# Tuning a minibinder against a CENP-V/GFA domain

The target is a CENP-V/GFA domain-containing protein from Alphaproteobacteria.

Target sequence: MSERAEVPVYEGSCQCGAVRFTARTRLEAPFQCNCSRCRRLNAVMHSVPGDDFTLLSGGEALKIYRFNSHTIAHQFCTQCGIQPFAAGSDRAGNTVHVINVHCLDEPRYDKNAISHFNGADF

Starting binder sequence: SNHVSVARVFRVLRRVVRENGLEERVLEKGKRVVREFVERHGPLDRARVRALSDILQFFFLHHGVYVDFERILESQ

This is the structural model for those sequences.
């Protein structure tokens, strides 16, 4: 009941500002993956479901990159190259965004508490 | 009551793999993800369940399946 009353809303963007978004989250325990793309991105990631994510502007600057299973829409800004988030959905249309936490303007999380996922063994 | 057992997580993984027609090797990889997480980060209290849920969701997205593990594990 009350634990959702004060969930922070973060603003974020790609590097050049063309893509802007918000994420409602406590930003608890974000993670890193060591798969071939995530390792090169050096991204710290966090899942934000459904309406807790909002794209404010710049959808026209985004391109989708898919690989491996082709089920994850990695989205990057065509102007600056930064991936601010990736997305997935189920058959019912429920969505999740996996945000790049370092694209948030003022991310508040414990950098010593990052969880690690071994994605390289796919 | 503030911890989720690894056995409960494994039961959820098995159900997800079976319901989505995934191969047994995907279940074994998912179990390894959970074991490595607990070995590295400790028992599954509320904060760690949220973190593990993100990781498992991302793991299954790579196998073409979206499952909201946070909802499933926190509701049961």
């Amino acid at each position: 009941m009350s634990e959702r009353a004060e969930v922070p809303v973060y603003e974020g963007s790609c590097q050049c500002g063309a893509v802007r978004f918000t994420a409602r989250t406590r930003l608890e325990a974000p993670f890193q993956c060591n798969c071939s793309r995530c390792r090169r991105l050096n991204a710290v990631m966090h899942s934000v479901p459904g309406d807790d994510f909002t794209l404010l502007s710049g959808g026209e600057a985004l391109k989708i990159y898919r690989f491996n299973s082709h089920t994850i829409a990695h989205q990057f800004c065509t102007q600056c190259g930064i991936q601010p988030f990736a997305a997935g959905s189920d058959r019912a249309g429920n969505t999740v965004h996996v945000i790049n936490v370092h694209c948030l303007d003022e991310p508040r999380y414990d950098k010593n508490a990052i969880s690690h996922f071994n994605g390289a063994d796919f | 009551s503030n911890h989720v057992s690894v056995a409960r997580v494994f039961r959820v993984l098995r159900r997800v793999v079976r319901e989505n027609g995934l191969e047994e090797r995907v279940l074994e990889k998912g179990k390894r993800v959970v074991r490595e997480f607990v070995e590295r980060h400790g028992p599954l209290d509320r904060a760690r369940v949220r973190a593990l849920s993100d990781i498992l969701q991302f793991f299954f997205l790579h196998h073409g399946v979206y499952v909201d593990f946070e909802r499933i594990l926190e509701s049961q």

All structures and binding outcomes here are computed by a model that scores the interface, and none is measured.

## Helix 3 and the neighbouring helix 2

The first variant, A51S/L61F, scores below the starting design. In the original helix 3, binder Ala51 only grazes target Ala29 and Ser115, while Leu61 rests against target Ile72, Gly88 and Val96 and hydrogen bonds through its backbone to Thr71. The model cannot place the variant reliably. A rigid phenyl ring may fit poorly where leucine sat, but the effects of the two mutations cannot be separated.

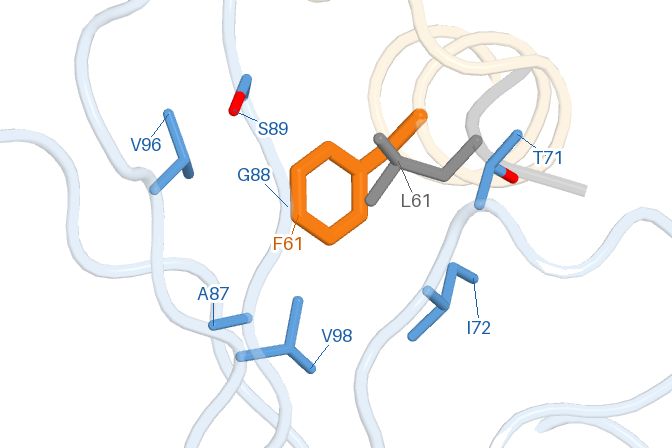
L61F near target Thr71, Ile72, Gly88 and Val96, with the old side chain in gray, the new one in orange and target residues in blue. Throughout, dashed lines are the polar contacts of just the one model drawn; the discussion ignores those that don't recur across predictions.

With R32K, predicted affinity is about unchanged. Binder Arg32, on helix 2, has only marginal contact with target Asp121, whereas lysine forms a salt bridge to it. Exposed ion pairs compete with water and often yield little, which may be the case here. The starting design remains the current lead.

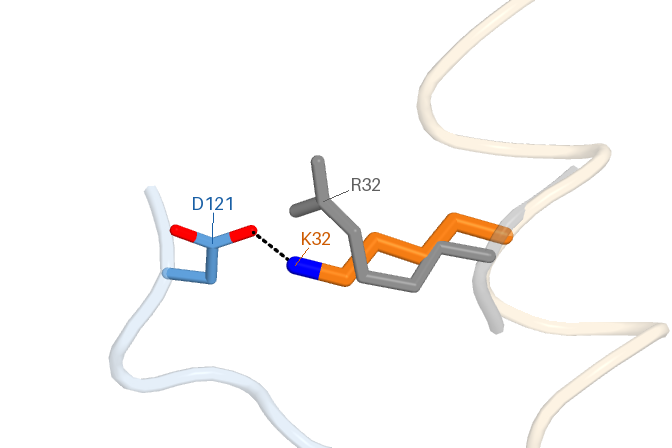
R32K beside target Asp121.

F58L is predicted to impair binding. Binder Phe58 projects from helix 3 into a hydrophobic pocket lined by target Phe31, Cys33, Met45, Ile72, Val98 and Phe117. The leucine variant gives no trustworthy bound structure. Leucine is also nonpolar, so the likely problem is its smaller volume and lack of a flat aromatic face.

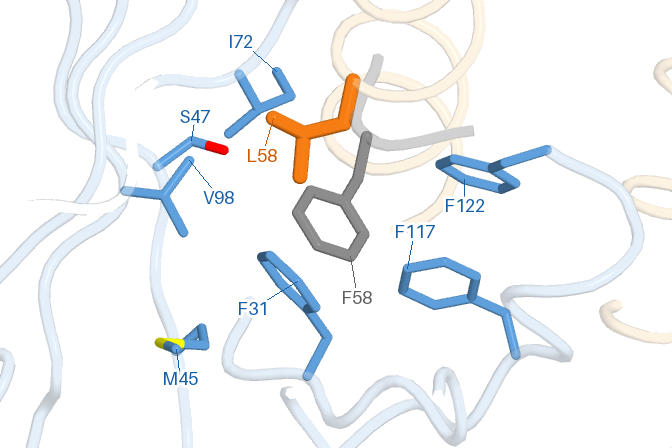
F58L among target Phe31, Met45, Ile72, Val98 and Phe117.

Predicted affinity falls with L61T, and the binder's placement is again too uncertain to read new contacts. Threonine is shorter than leucine, carries a hydroxyl and is less comfortable in a helix. Any of these could make it a poor partner for the nonpolar patch at target Ile72 and Val96.

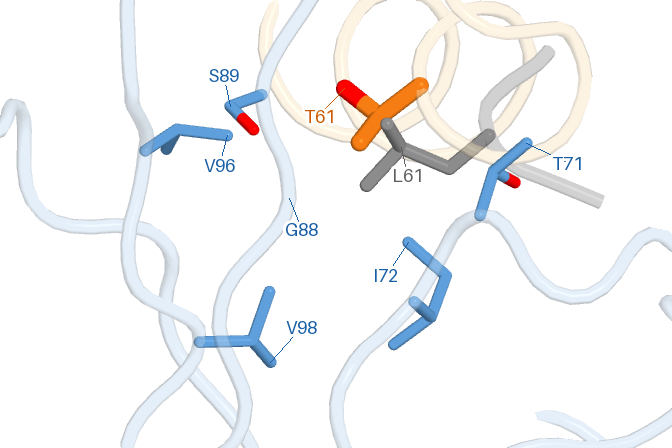
L61T facing target Ile72, Gly88 and Val96.

D54Q produces a large increase in predicted affinity and becomes the current lead. Binder Asp54, on helix 3, already touches target Phe31 and Ser47 and hydrogen bonds to the Ser47 backbone. Glutamine keeps those contacts, reaches target Ala29 and His46, and adds a hydrogen bond to the Ser47 side chain. In the binder's loop, Tyr66 also picks up target Thr95. The longer, neutral amide can both donate and accept hydrogen bonds, which probably suits this strand better than a short carboxylate that is costly to remove from water.

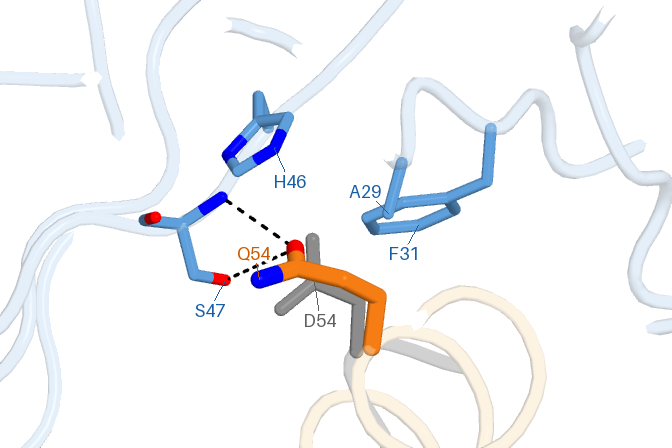
D54Q with target Ala29, Phe31, His46 and Ser47.

## Along helix 3, from target Glu28 to Val96

R50L scores level with the current lead and is not kept. Binder Arg50 forms a salt bridge with Glu28 in a target loop, and leucine simply lies against the same residue. The charge pair therefore seems to contribute little.

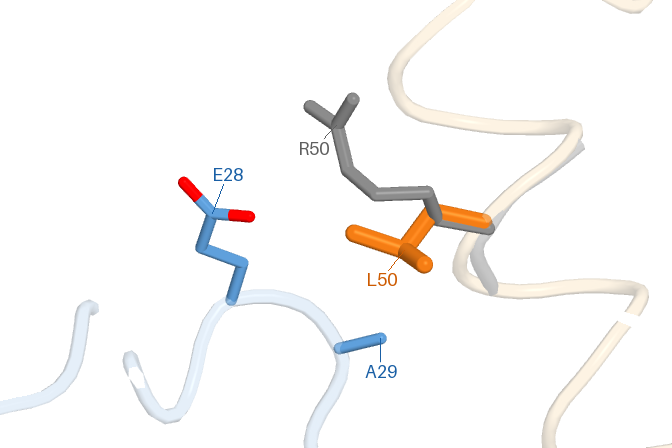
R50L next to target Glu28 and Ala29.

L61V is inferior by the score. Binder Val61 keeps the backbone hydrogen bond to target Thr71 and the contact with Ile72, but no longer reaches Gly88 or Val96. Elsewhere, binder Phe58 loses target Met45, and binder Tyr66 loses target Ser89 and Asn94. Valine has roughly threonine's shape without the hydroxyl, which suggests that a short, beta-branched side chain is a liability here whatever its polarity.

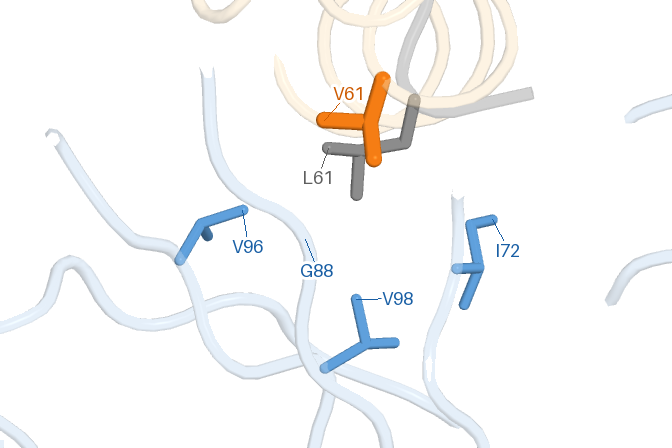
L61V with target Ile72, Gly88, Val96 and Val98.

For R50H/Q54N, predicted affinity decreases. Binder His50 touches target Glu28 without the salt bridge. Asn54 retains only target Ala29, giving up Phe31, His46 and the hydrogen bonds to Ser47. Binder Phe58 and Tyr66 also shed some packing, and binder Glu36 ends up near the similarly charged target Asp121. Since position 50 tolerates leucine, the likelier cause is that asparagine holds its amide one methylene short, although this pair does not isolate it.

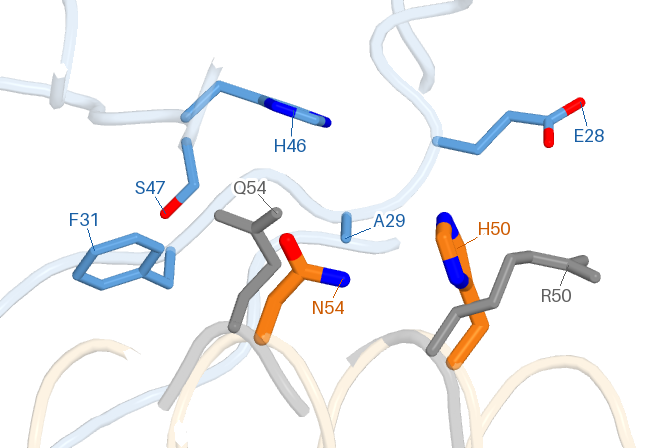
Q54N and R50H near target Glu28, Ala29, Phe31 and Ser47.

Q54V/F58I scores far below the current lead, and the model finds no convincing arrangement for the complex. Valine cannot make the side-chain hydrogen bonds that binder Gln54 offers target Ser47, and isoleucine lacks the ring that Phe58 sets against target Phe31 and Phe117. Weakening two neighbouring anchors together plausibly explains the size of the drop, but each one's share is unknown.

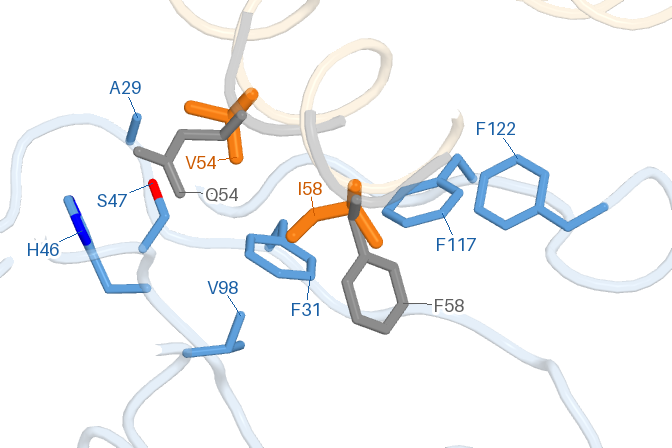
F58I and Q54V with target Phe31, Ser47, Val98 and Phe117.

## The strand at target Ser115 and the hydrophobic centre

H41R leaves predicted affinity essentially where it was. Binder His41, on helix 2, leans on target Ser115, and arginine hydrogen bonds to that serine instead. Meanwhile binder Val33 loses contact with target Phe117, so the gain and loss may cancel. The D54Q design stays the current lead.

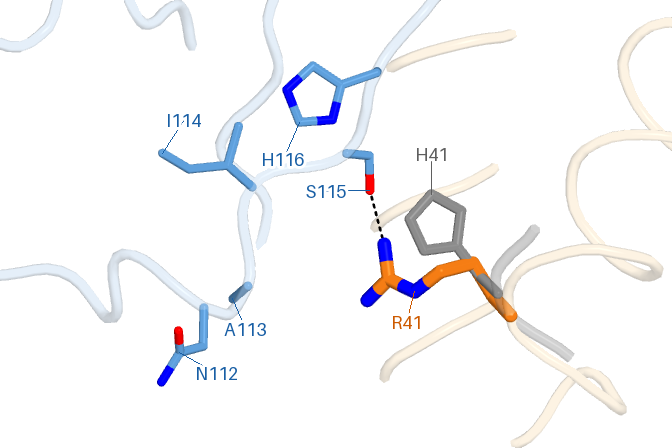
H41R alongside target Ile114, Ser115 and His116.

R50Q/L61M is comparable by the score and is not carried forward. Binder Gln50 gives up the salt bridge and just brushes target Glu28 and Ala29. Met61 preserves the contacts with target Thr71, Ile72 and Val96, and trades Gly88 for Ala87 and Val98. Packing elsewhere shifts in both directions. Methionine appears to be an acceptable substitute for leucine, probably because it is nonpolar, flexible and long enough to span the patch.

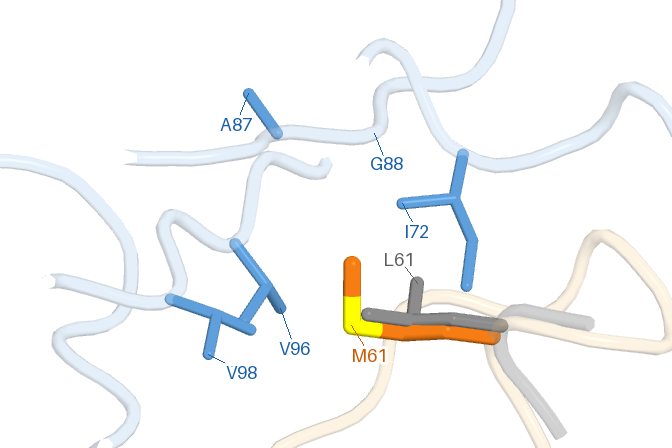
L61M among target Ile72, Ala87, Gly88, Val96 and Val98.

Predicted affinity rises with H41Y/F58W, and both mutations join D54Q in the current lead. Binder Tyr41 still lies against target Ser115 and adds a hydrogen bond to the backbone of His116. Trp58 keeps all of phenylalanine's pocket contacts and extends to target His74. The larger indole may fill the pocket more completely, and the tyrosine may help secure helix 2, but neither can be credited alone.

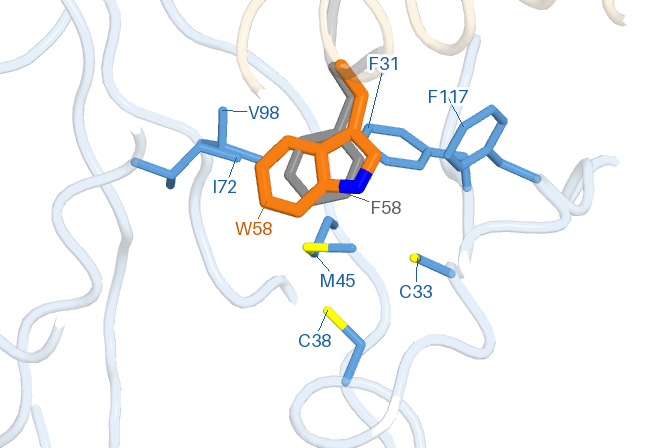
F58W surrounded by target Phe31, Cys33, Met45, Ile72, Val98 and Phe117.

W58V is predicted to impair binding. Of the target residues around binder Trp58, valine touches only Phe31 and Phe117, leaving Cys33, Met45, Ile72, His74 and Val98 out of reach. Binder Val33 also separates from target Phe117. Together with the leucine result, this suggests that a small aliphatic side chain leaves too much of the pocket empty.

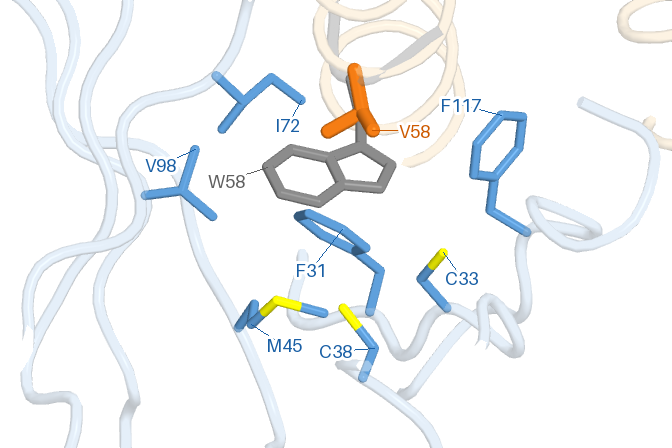
W58V with target Phe31, Met45, Ile72 and Phe117.

V9T/W58Y scores about the same as the current lead, which keeps Val9 and Trp58. Binder position 9, on helix 1, makes no persistent target contact as either residue. Tyr58 covers nearly the same pocket as tryptophan, exchanging target His74 for Cys38. The pocket seems to favor a large aromatic ring without requiring the indole specifically.

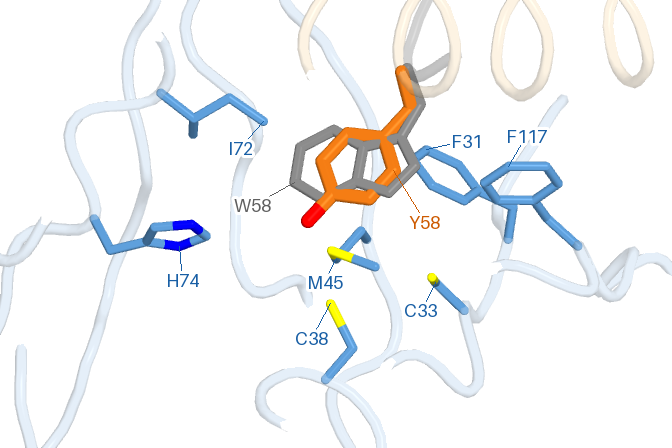
W58Y among target Phe31, Cys33, Cys38, Met45, His74 and Phe117.

## Target Ser47 and the polar rim

Q57I is superior by the score and is added to the current lead. Binder Gln57, on helix 3, hydrogen bonds to target Ser47, and isoleucine replaces that bond with packing against the same residue. Other contacts appear too: binder Trp58 reaches target Ala86, binder His63 meets target Phe122, and binder Tyr66 forms a backbone-to-backbone hydrogen bond with target Ser89. With Gln54 already bonding to Ser47, another polar partner may be unnecessary, and a nonpolar neighbour may let the binder settle more closely.

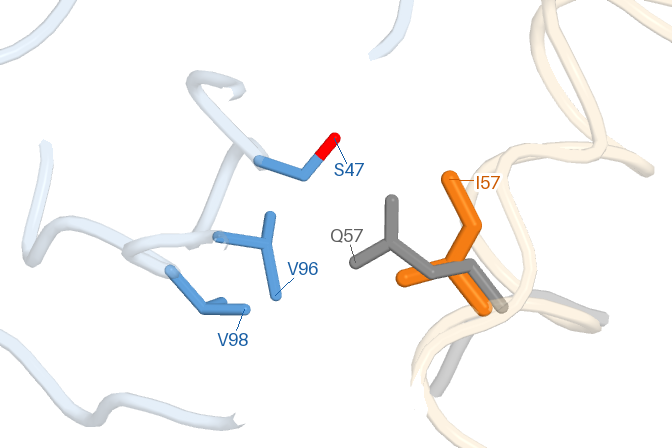
Q57I near target Ser47, Val96 and Val98.

Predicted affinity holds steady with R50Q, so the mutation is left out. In the current lead, binder Arg50 pairs with target Glu28 but also sits near the positive target Arg4. Glutamine hydrogen bonds to Glu28 and removes both the ionic attraction and the repulsion, which may amount to an even trade.

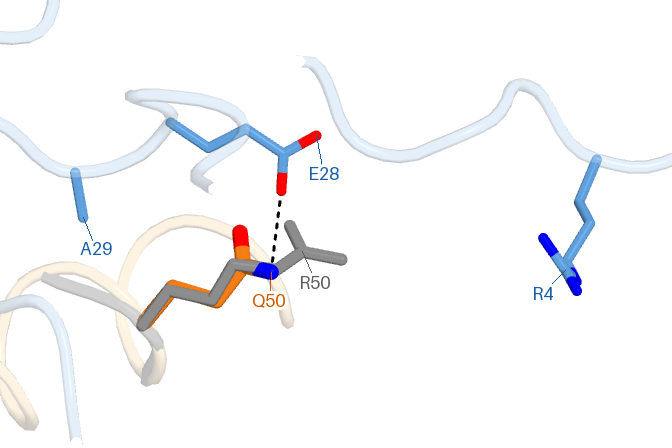
R50Q with target Arg4, Glu28 and Ala29.

R32K/R40E makes no appreciable difference to the score and is not adopted. In this background, neither arginine nor lysine at binder position 32 holds a lasting target contact. Binder Arg40 rests on target His116, a contact that glutamate loses, and binder Val33 comes away from target Phe117. That even a charge reversal is tolerated suggests these helix 2 contacts bear little load.

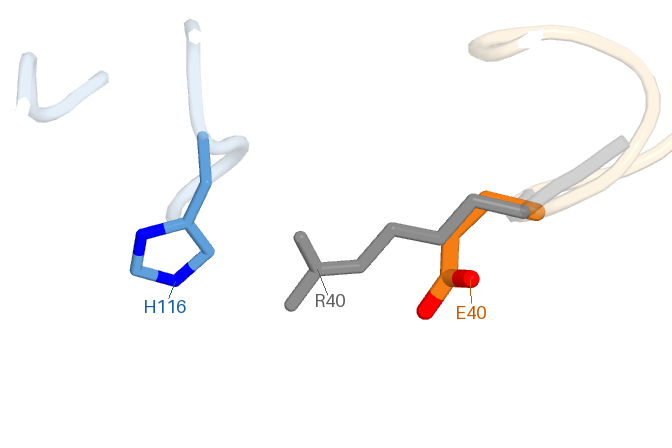
R40E beside target His116.

## The interface as a whole

The best design carries H41Y/D54Q/Q57I/F58W, and its predicted affinity is far above that of the start, with a confidently modelled interface.

Best binder sequence: SNHVSVARVFRVLRRVVRENGLEERVLEKGKRVVREFVERYGPLDRARVRALSQILIWFFLHHGVYVDFERILESQ

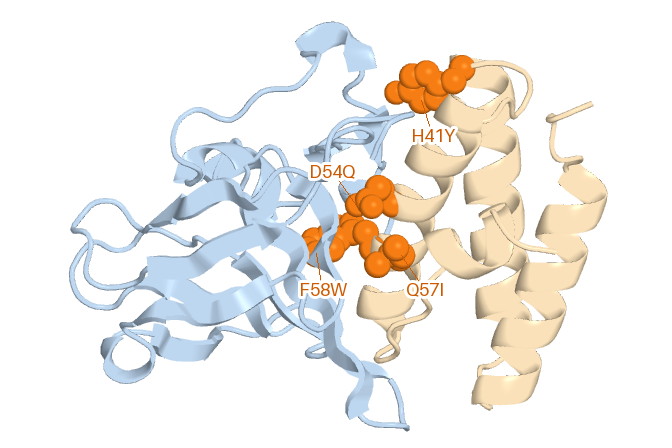
The whole complex, with the target in pale blue, the binder in pale orange and the side chains changed by H41Y/D54Q/Q57I/F58W as orange spheres.

The predictions favor a binder anchored by positions 54, 58 and 61 of helix 3. Position 54 does best with glutamine, whose neutral amide reaches both the backbone and side chain of target Ser47. Position 58 needs an aromatic ring for the pocket around target Phe31, Met45 and Phe117, with tryptophan in the best design and tyrosine looking comparable. Position 61 suits leucine, or apparently methionine, spanning target Ile72 and Val96. Beside these anchors, isoleucine is preferred to glutamine at 57. Tyrosine at 41 is a reasonable choice, though its benefit is seen only together with Trp58.

The predictions argue against aliphatic residues at binder position 58, short beta-branched ones at 61, and aspartate at 54. Asparagine or valine at 54 and phenylalanine at 61 also look unfavorable, on the weaker evidence of paired mutations. The charged residues at binder positions 32, 40 and 50 can change with little predicted effect, so side-chain reach and fit at the centre deserve more attention than salt bridges at the rim.